Target: N-acetyltransferase domain-containing protein

Target sequence: MGRVTAPEPLCSSHQLAEFVSGEVVLDDWLKQRGLKNQALGAARTFVVCKTDTKQVAGFYSLATGSVNHVEATGSLRRNMPDPIPVIILARLAVDESCRGQGLGADLLHDAVLRCYRVSKNIGVRAIMVHALTEEAKGFYLHHGFKASQTQDRTLFLKLPQ

Starting nanobody sequence: QLQLQESGPGLVKPSETLSLTCTVSGGSISDLDYNWGWIRQPPGKGLEWIGHIYRLIARIYNPSLENRVTISVDTSKNQFSLKLSSVTAADTAVYYCARVPADTLVILEDYIDYRGQGTLVTVSS

Computed backbone of the complex, before any changes:
């Protein structure tokens, strides 16, 4: 944690050009679309930077949405409204130079805490994520997400109420 | 070759529900690499995002419309639909169905890789 800054909203002062996560689609989104989506309020992207710099070392993005009961897993829909209001964790990535030090788990923990704080003030009930790879799916499963029975690599985490 | 075709009534009375269907051919709406959604263009205005199906499971709606919008999917017919309730004259527009990359959270015009020809829906007494 001392090697990166606290999570903060993405802004134009952040240095993105050197960011390489190993997933080109995530790198390209951050570099080409992240600031525009932030300015439009379409998604809320949070970054961490290498300590004492504005060089981005990791990021995640959140948006709101809903899931109909017919598409939810049984445990997700129990005692839930229809549709189920969710926060979509659309992206989470760590720079290759920062791997192996738990930063991905730290970013996920920050995202979950932020979603929990939102849920105390508005009616969101779960986090939804789509894992780009089987390795990413394993990461989310390890952190308590549960896989959809009907969709490979789509996972949910219920938020405490 | 992927094609999207809108269908539904072109005239809707005020306070009623606008209902459109998009039929997809040459591709599958179950392809999770894409999201499927609706946009509209009111007369003399730019394109307005209505909402879309995110990764087949979730719905993401334009907040200005979300209390009136329902988007449904029927994978067996390779179709998805729009219902917009309680319409007024302000809902008169050309309505398009569209495909966008799966990482899309708000449909902007430059994100659309395929769209239908559009169908005019007029809200009038």

Every outcome below was computed from the interface of a predicted structure, and nothing was measured.

## Candidate 1: positions 55 and 60

Mutating arginine 55 to glutamine and isoleucine 60 to threonine, both in the nanobody's CDR2 loop, was predicted to destabilize the complex. Gln55 stayed against target His130 and added a hydrogen bond to it, but lost Arg55's backbone hydrogen bond to target Gln151. Ile60 had rested on Ile88 in a target strand, whereas the smaller, more polar threonine only grazed it. That lost hydrophobic contact may have outweighed the gains, including new packing elsewhere. The starting design remained the parent sequence.

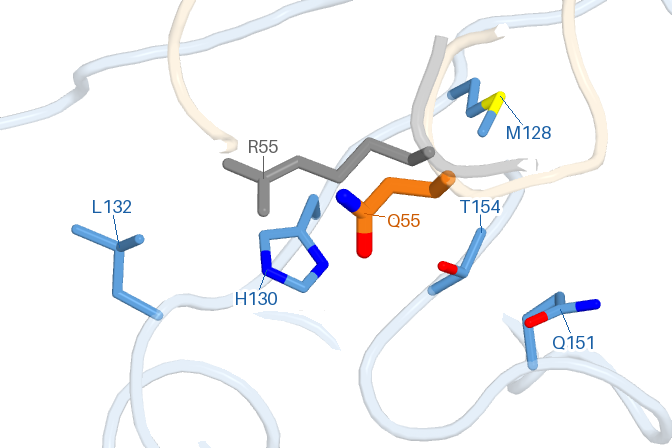
Arginine 55 (gray) to glutamine (orange), with target residues including His130 and Gln151 in blue. Dashes in these pictures mark polar contacts in a single prediction; the discussion ignores those that don't recur across predictions.

## Candidate 2: positions 58 and 103

Alanine 58 to serine in CDR2, with aspartate 103 to tyrosine in CDR3, was computed to be strongly unfavorable. Ala58 had touched target Met128, while Asp103 had formed a salt bridge with target Arg33 and a backbone hydrogen bond to target Arg91. The candidate could not be placed reliably, so its contacts were unknown, although an uncharged tyrosine could not have kept the salt bridge.

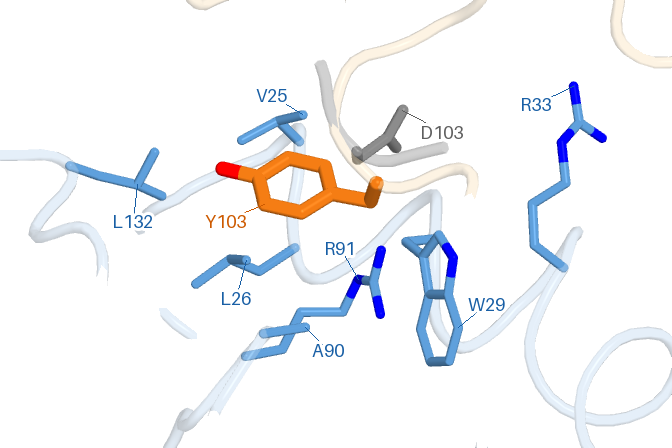
Aspartate 103 to tyrosine, shown with target Trp29, Arg33 and Arg91.

## Candidate 3: positions 54 and 58

With tyrosine 54 to phenylalanine and alanine 58 to valine, the modelled interface deteriorated sharply. Both original CDR2 residues had lain against target Met128, and Tyr54 also met target Ile88. No dependable binding geometry emerged. Since both replacements were nonpolar, hydrophobicity alone seemed insufficient for this patch; the missing hydroxyl or valine's extra bulk could have been responsible.

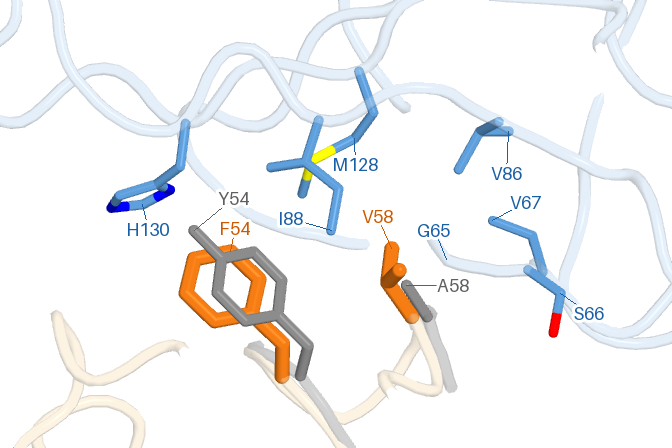
Tyrosine 54 to phenylalanine and alanine 58 to valine, with target Ser66, Ile88 and Met128.

## Candidate 4: positions 103 and 105

The candidate carrying aspartate 103 to threonine and leucine 105 to arginine greatly underperformed in silico. In the parent's CDR3, Leu105 had covered target Ala63 and Ala90, a small nonpolar surface suited to leucine. The new contacts were unresolved, but removing an acid and adding a positive charge plausibly clashed with a region containing target Arg33 and Arg91.

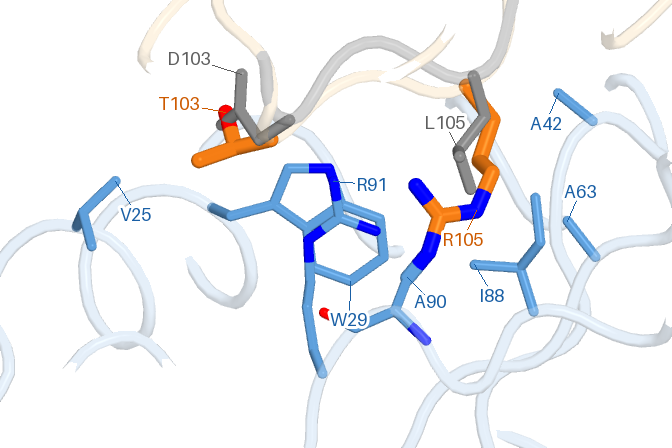
Aspartate 103 to threonine and leucine 105 to arginine, with target Ala63, Ala90 and Arg91.

## Candidate 5: positions 59 and 110

Arginine 59 to asparagine in CDR2 and aspartate 110 to glutamine in CDR3 were together predicted to destabilize the complex severely. Arg59 had made a backbone-to-backbone hydrogen bond with target Ser66 and a salt bridge with target Glu71; Asp110 had only brushed target Lys36. Each mutation removed a charge complementary to the target, but with no trustworthy model of the complex, neither could be singled out.

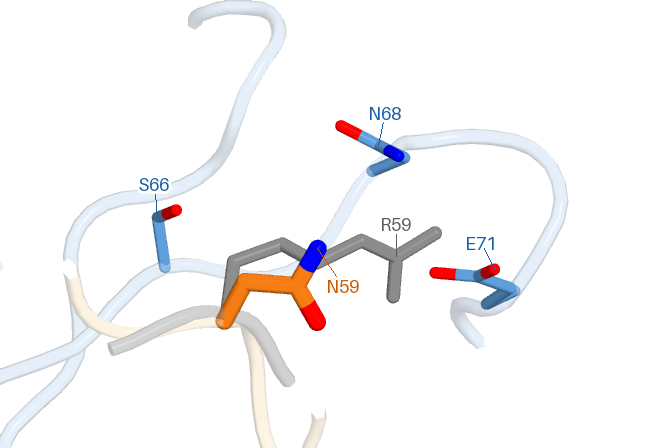
Arginine 59 to asparagine, overlaid on the parent's pose, with target Ser66, Asn68 and Glu71.

## Candidate 6: positions 32 and 54

Combining leucine 32 to serine in CDR1 with tyrosine 54 to methionine in CDR2 was computed to be highly unfavorable. Leu32 had leaned on target Gln151, and the Tyr54 ring on target Ile88 and Met128. The prediction settled on no clear arrangement. Methionine, like phenylalanine earlier, may have been a poor substitute for tyrosine's hydroxyl-bearing ring, though neither was tested alone.

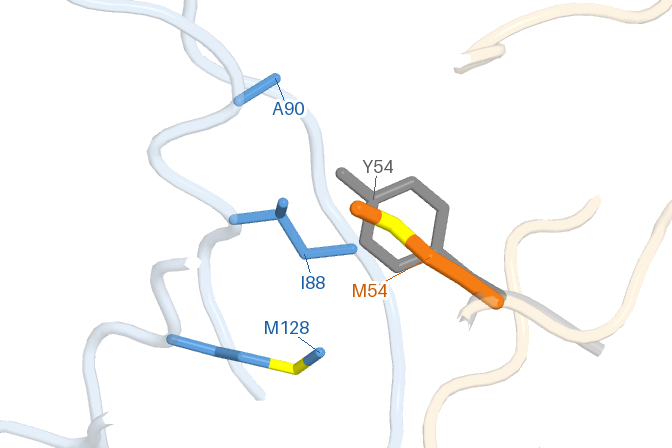
Tyrosine 54 to methionine, with target Ile88, Ala90 and Met128.

## Candidate 7: positions 56 and 103

Leucine 56 to tryptophan and aspartate 103 to asparagine made the modelled interface deteriorate greatly. Leu56 in CDR2 had made only glancing contact with target Glu71 and Gln151, and the candidate's own placement was uncertain. Asparagine resembles aspartate without the charge, so losing the salt bridge to target Arg33 was one plausible cause, and crowding by tryptophan another.

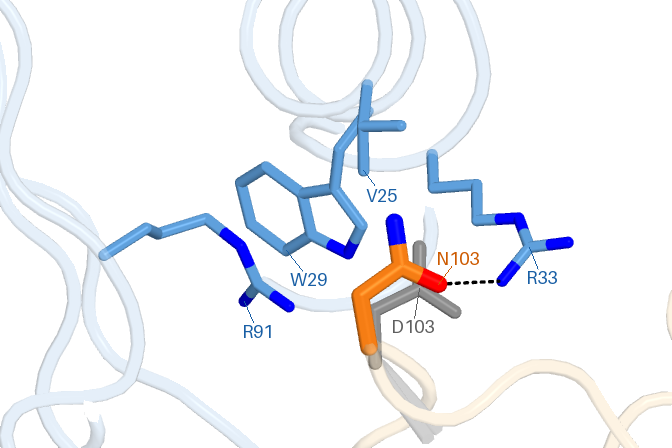
Aspartate 103 to asparagine, with target Val25, Trp29, Arg33 and Arg91.

## Candidate 8: positions 56 and 108

Mutating leucine 56 to isoleucine and leucine 108 to glutamate was predicted to stabilize the complex. Leu108 in CDR3 had lain against Lys36 and Leu40 on a target helix. Glu108 instead formed salt bridges with target Arg33 and Lys36 and a hydrogen bond to target Asn37, suggesting that an acid made better use of this basic surface. Ile56 settled against target Gln151, although binder Leu32 and Arg55 lost their contacts there, and Asp103 gained a salt bridge with target Arg91. Both mutations entered the parent sequence.

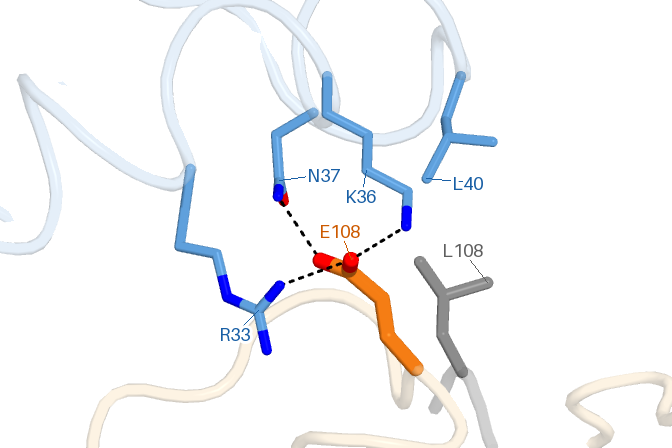
Leucine 108 to glutamate, with target Arg33, Lys36, Asn37 and Leu40.

## Candidate 9: positions 55 and 58

Arginine 55 to histidine with alanine 58 to leucine underperformed the new parent sequence in silico by a wide margin. Both original CDR2 residues had contacted target Met128, with Arg55 also reaching target His130. No reliable structure showed what replaced those contacts. Leucine, like valine before it, may have been too large for the space alanine occupied.

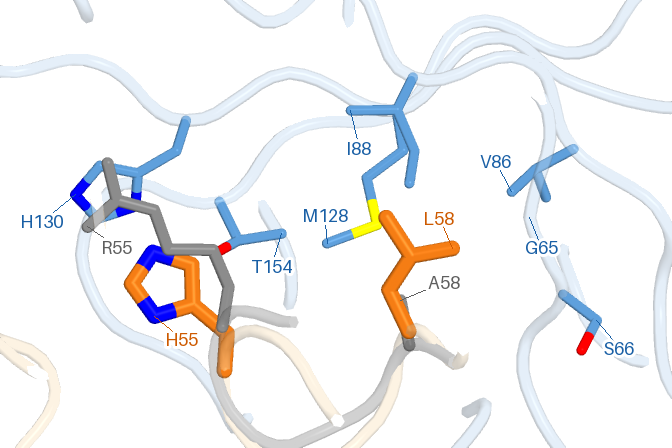
Arginine 55 to histidine and alanine 58 to leucine, overlaid on the parent's pose, with target Ile88, Met128 and His130.

## Candidate 10: positions 55 and 108

The pairing of arginine 55 to leucine and glutamate 108 to valine was computed to be unfavorable. Leu55 preserved the packing against target Met128 and His130 and regained the backbone hydrogen bond to target Gln151. Val108 touched target Leu40 but gave up glutamate's salt bridges and hydrogen bond. That loss seemed the likelier cause, even though binder Asp110 and Tyr111 picked up polar contacts with target Lys36 and Asn37, respectively.

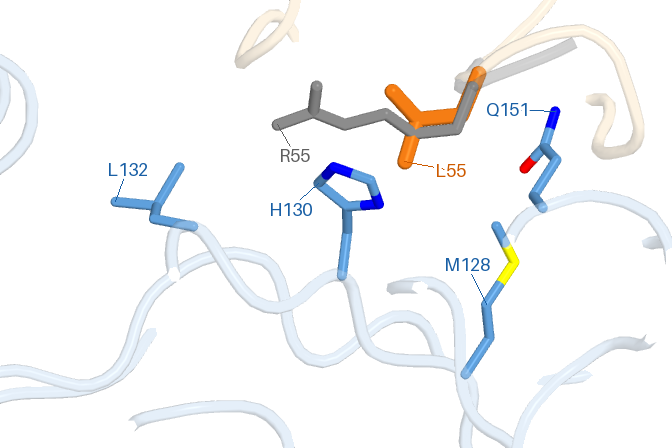
Arginine 55 to leucine, with target Met128, His130, Leu132 and Gln151.

## Candidate 11: positions 56 and 59

Isoleucine 56 to asparagine and arginine 59 to asparagine were together computed to be roughly neutral. Asn56 only skimmed target Gln151, though binder Arg55 recovered its backbone hydrogen bond there. Asn59 lost the salt bridge to target Glu71 but kept the main-chain hydrogen bond with target Ser66, which needs no particular side chain. The salt bridge thus appeared dispensable in this background, despite candidate 5. The parent sequence was retained.

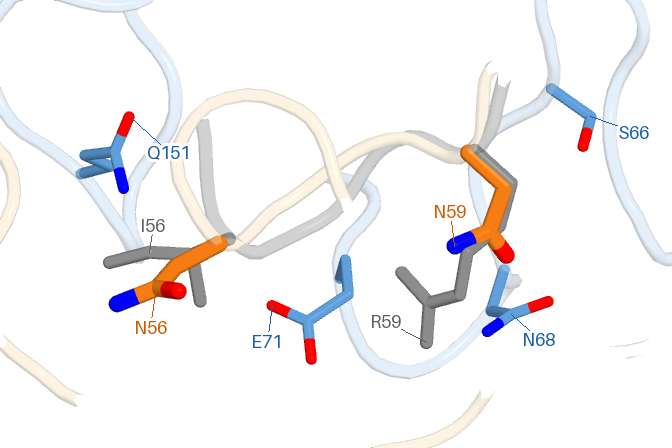
Isoleucine 56 and arginine 59 each to asparagine, with target Ser66, Glu71 and Gln151.

## Candidate 12: positions 58 and 111

After mutation of alanine 58 to serine and tyrosine 111 to tryptophan, the modelled interface deteriorated markedly. Ser58 still met target Met128 and added a hydrogen bond to the backbone of target Ser66. In CDR3, Trp111 lay against target Arg33 as tyrosine had. Binder Leu105 lost contact with target Ala43, but the contacts did not explain so large a decline.

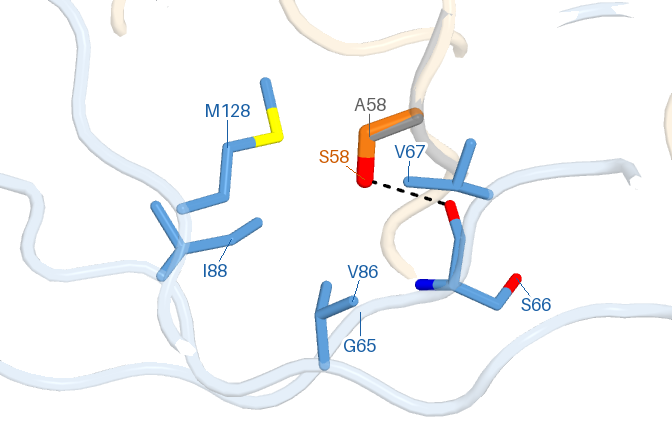
Alanine 58 to serine, with target Ser66, Ile88 and Met128.

## Candidate 13: positions 60 and 111

Isoleucine 60 to alanine, combined with tyrosine 111 to glutamine, was predicted to destabilize the complex greatly. Ala60 no longer reached target Ile88 and merely grazed target Thr64. Gln111 stayed against target Arg33, while binder Glu108 lost its hydrogen bond to target Asn37. As in candidate 1, shortening residue 60 probably removed useful hydrophobic packing, although the second mutation may have contributed.

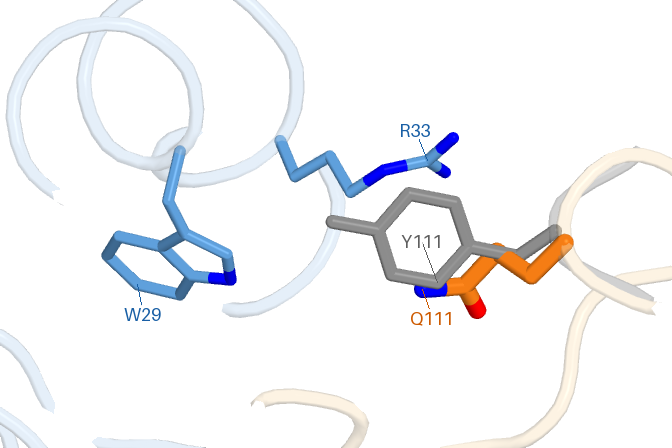
Tyrosine 111 to glutamine, with target Trp29 and Arg33.

## Candidate 14: positions 55 and 111

The candidate with arginine 55 to tyrosine and tyrosine 111 to aspartate outperformed the parent sequence in silico. Tyr55 kept the contact with target His130 but not Met128. Asp111 replaced packing against target Arg33 with a salt bridge, which neither tryptophan nor glutamine could offer. Binder Pro63 and Glu108 also gained contacts with target Ala42 and Leu40, respectively. Charge pairing plausibly helped, though its effect was not isolated, and both mutations were carried forward.

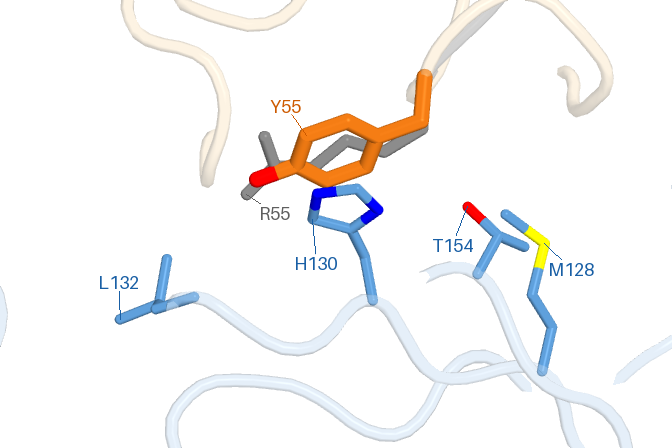
Arginine 55 to tyrosine, with target Met128, His130, Leu132 and Thr154.

## Candidate 15: positions 106 and 111

Valine 106 to phenylalanine with aspartate 111 to serine, both in CDR3, was computed to be unfavorable. Val106 had contacted target Asn37 and Ala42; Phe106 met Leu40 and Ala42 instead, while binder Trp49 and Pro63 lost contact with that alanine. Ser111 scarcely reached target Arg33. New salt bridges from binder Asp110 to target Arg33 and binder Arg59 to target Glu71 apparently did not offset the lost charge or added bulk. Neither mutation was kept.

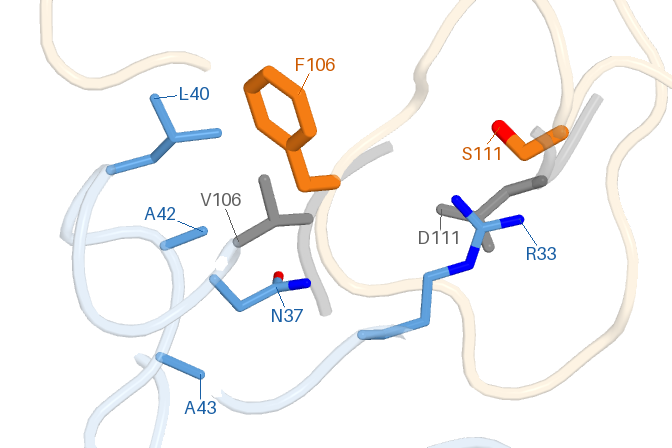
Valine 106 to phenylalanine and aspartate 111 to serine, with target Arg33, Leu40 and Ala42.

## Candidate 16: positions 30 and 102

With serine 30 to lysine in CDR1 and alanine 102 to glycine in CDR3, the modelled interface improved. Neither position touched the target consistently before or after, so direct contacts offered no explanation. Glycine might have eased the loop's conformation beside binder Asp103, but this was conjecture. Both mutations were kept.

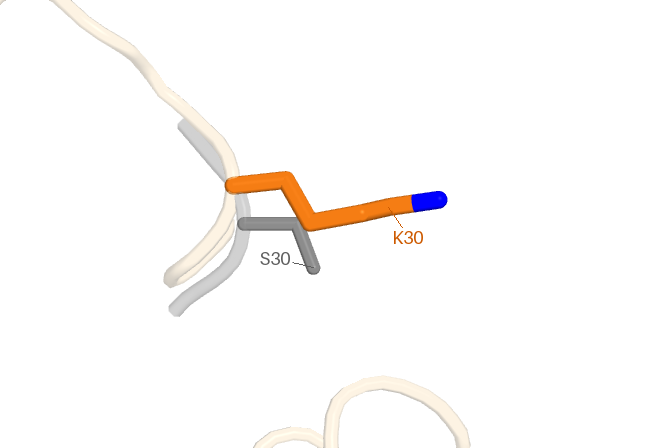
Serine 30 to lysine, with no target residue near enough to be drawn.

## The resulting design

Candidate 16 was the best design overall and far outperformed the starting nanobody in silico. It differed from the start in carrying Lys30, Tyr55, Ile56, Gly102, Glu108 and Asp111.

Final sequence: QLQLQESGPGLVKPSETLSLTCTVSGGSIKDLDYNWGWIRQPPGKGLEWIGHIYYIIARIYNPSLENRVTISVDTSKNQFSLKLSSVTAADTAVYYCARVPGDTLVIEEDDIDYRGQGTLVTVSS

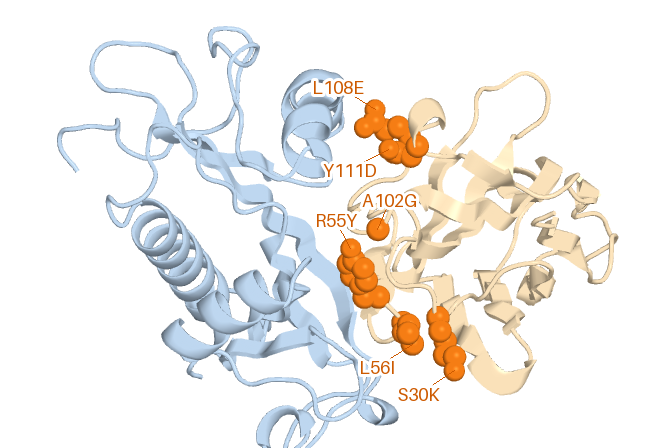
The whole final complex, with the target in pale blue, the nanobody in pale orange and side chains that differ from the start as orange spheres.

Because mutations always came in pairs, preferences at single positions remained inferences. The predictions favored an acidic CDR3 facing the target's basic residues: binder Asp103 paired with target Arg91, Glu108 and Asp111 with target Arg33, and Asp110 with target Lys36. Beside these charges, they favored moderate aliphatic side chains, with Leu105 over target Ala63 and Ala90 and Val106 against target Ala42.

In CDR2, the predictions favored close packing on the target's strands: Tyr54 and Ile60 against target Ile88, Tyr54 and a small Ala58 against target Met128, and Tyr55 against target His130. Binder Ile57 contacted target Glu71, Gln151 and Phe156 but was never varied, while residue 59 seemed to contribute mainly its backbone hydrogen bond to target Ser66. The changes to avoid, as predicted, were removing the binder's CDR3 acids, putting a positive charge at 105 or a large ring at 106, shortening Ile60, and replacing Tyr54 or Ala58.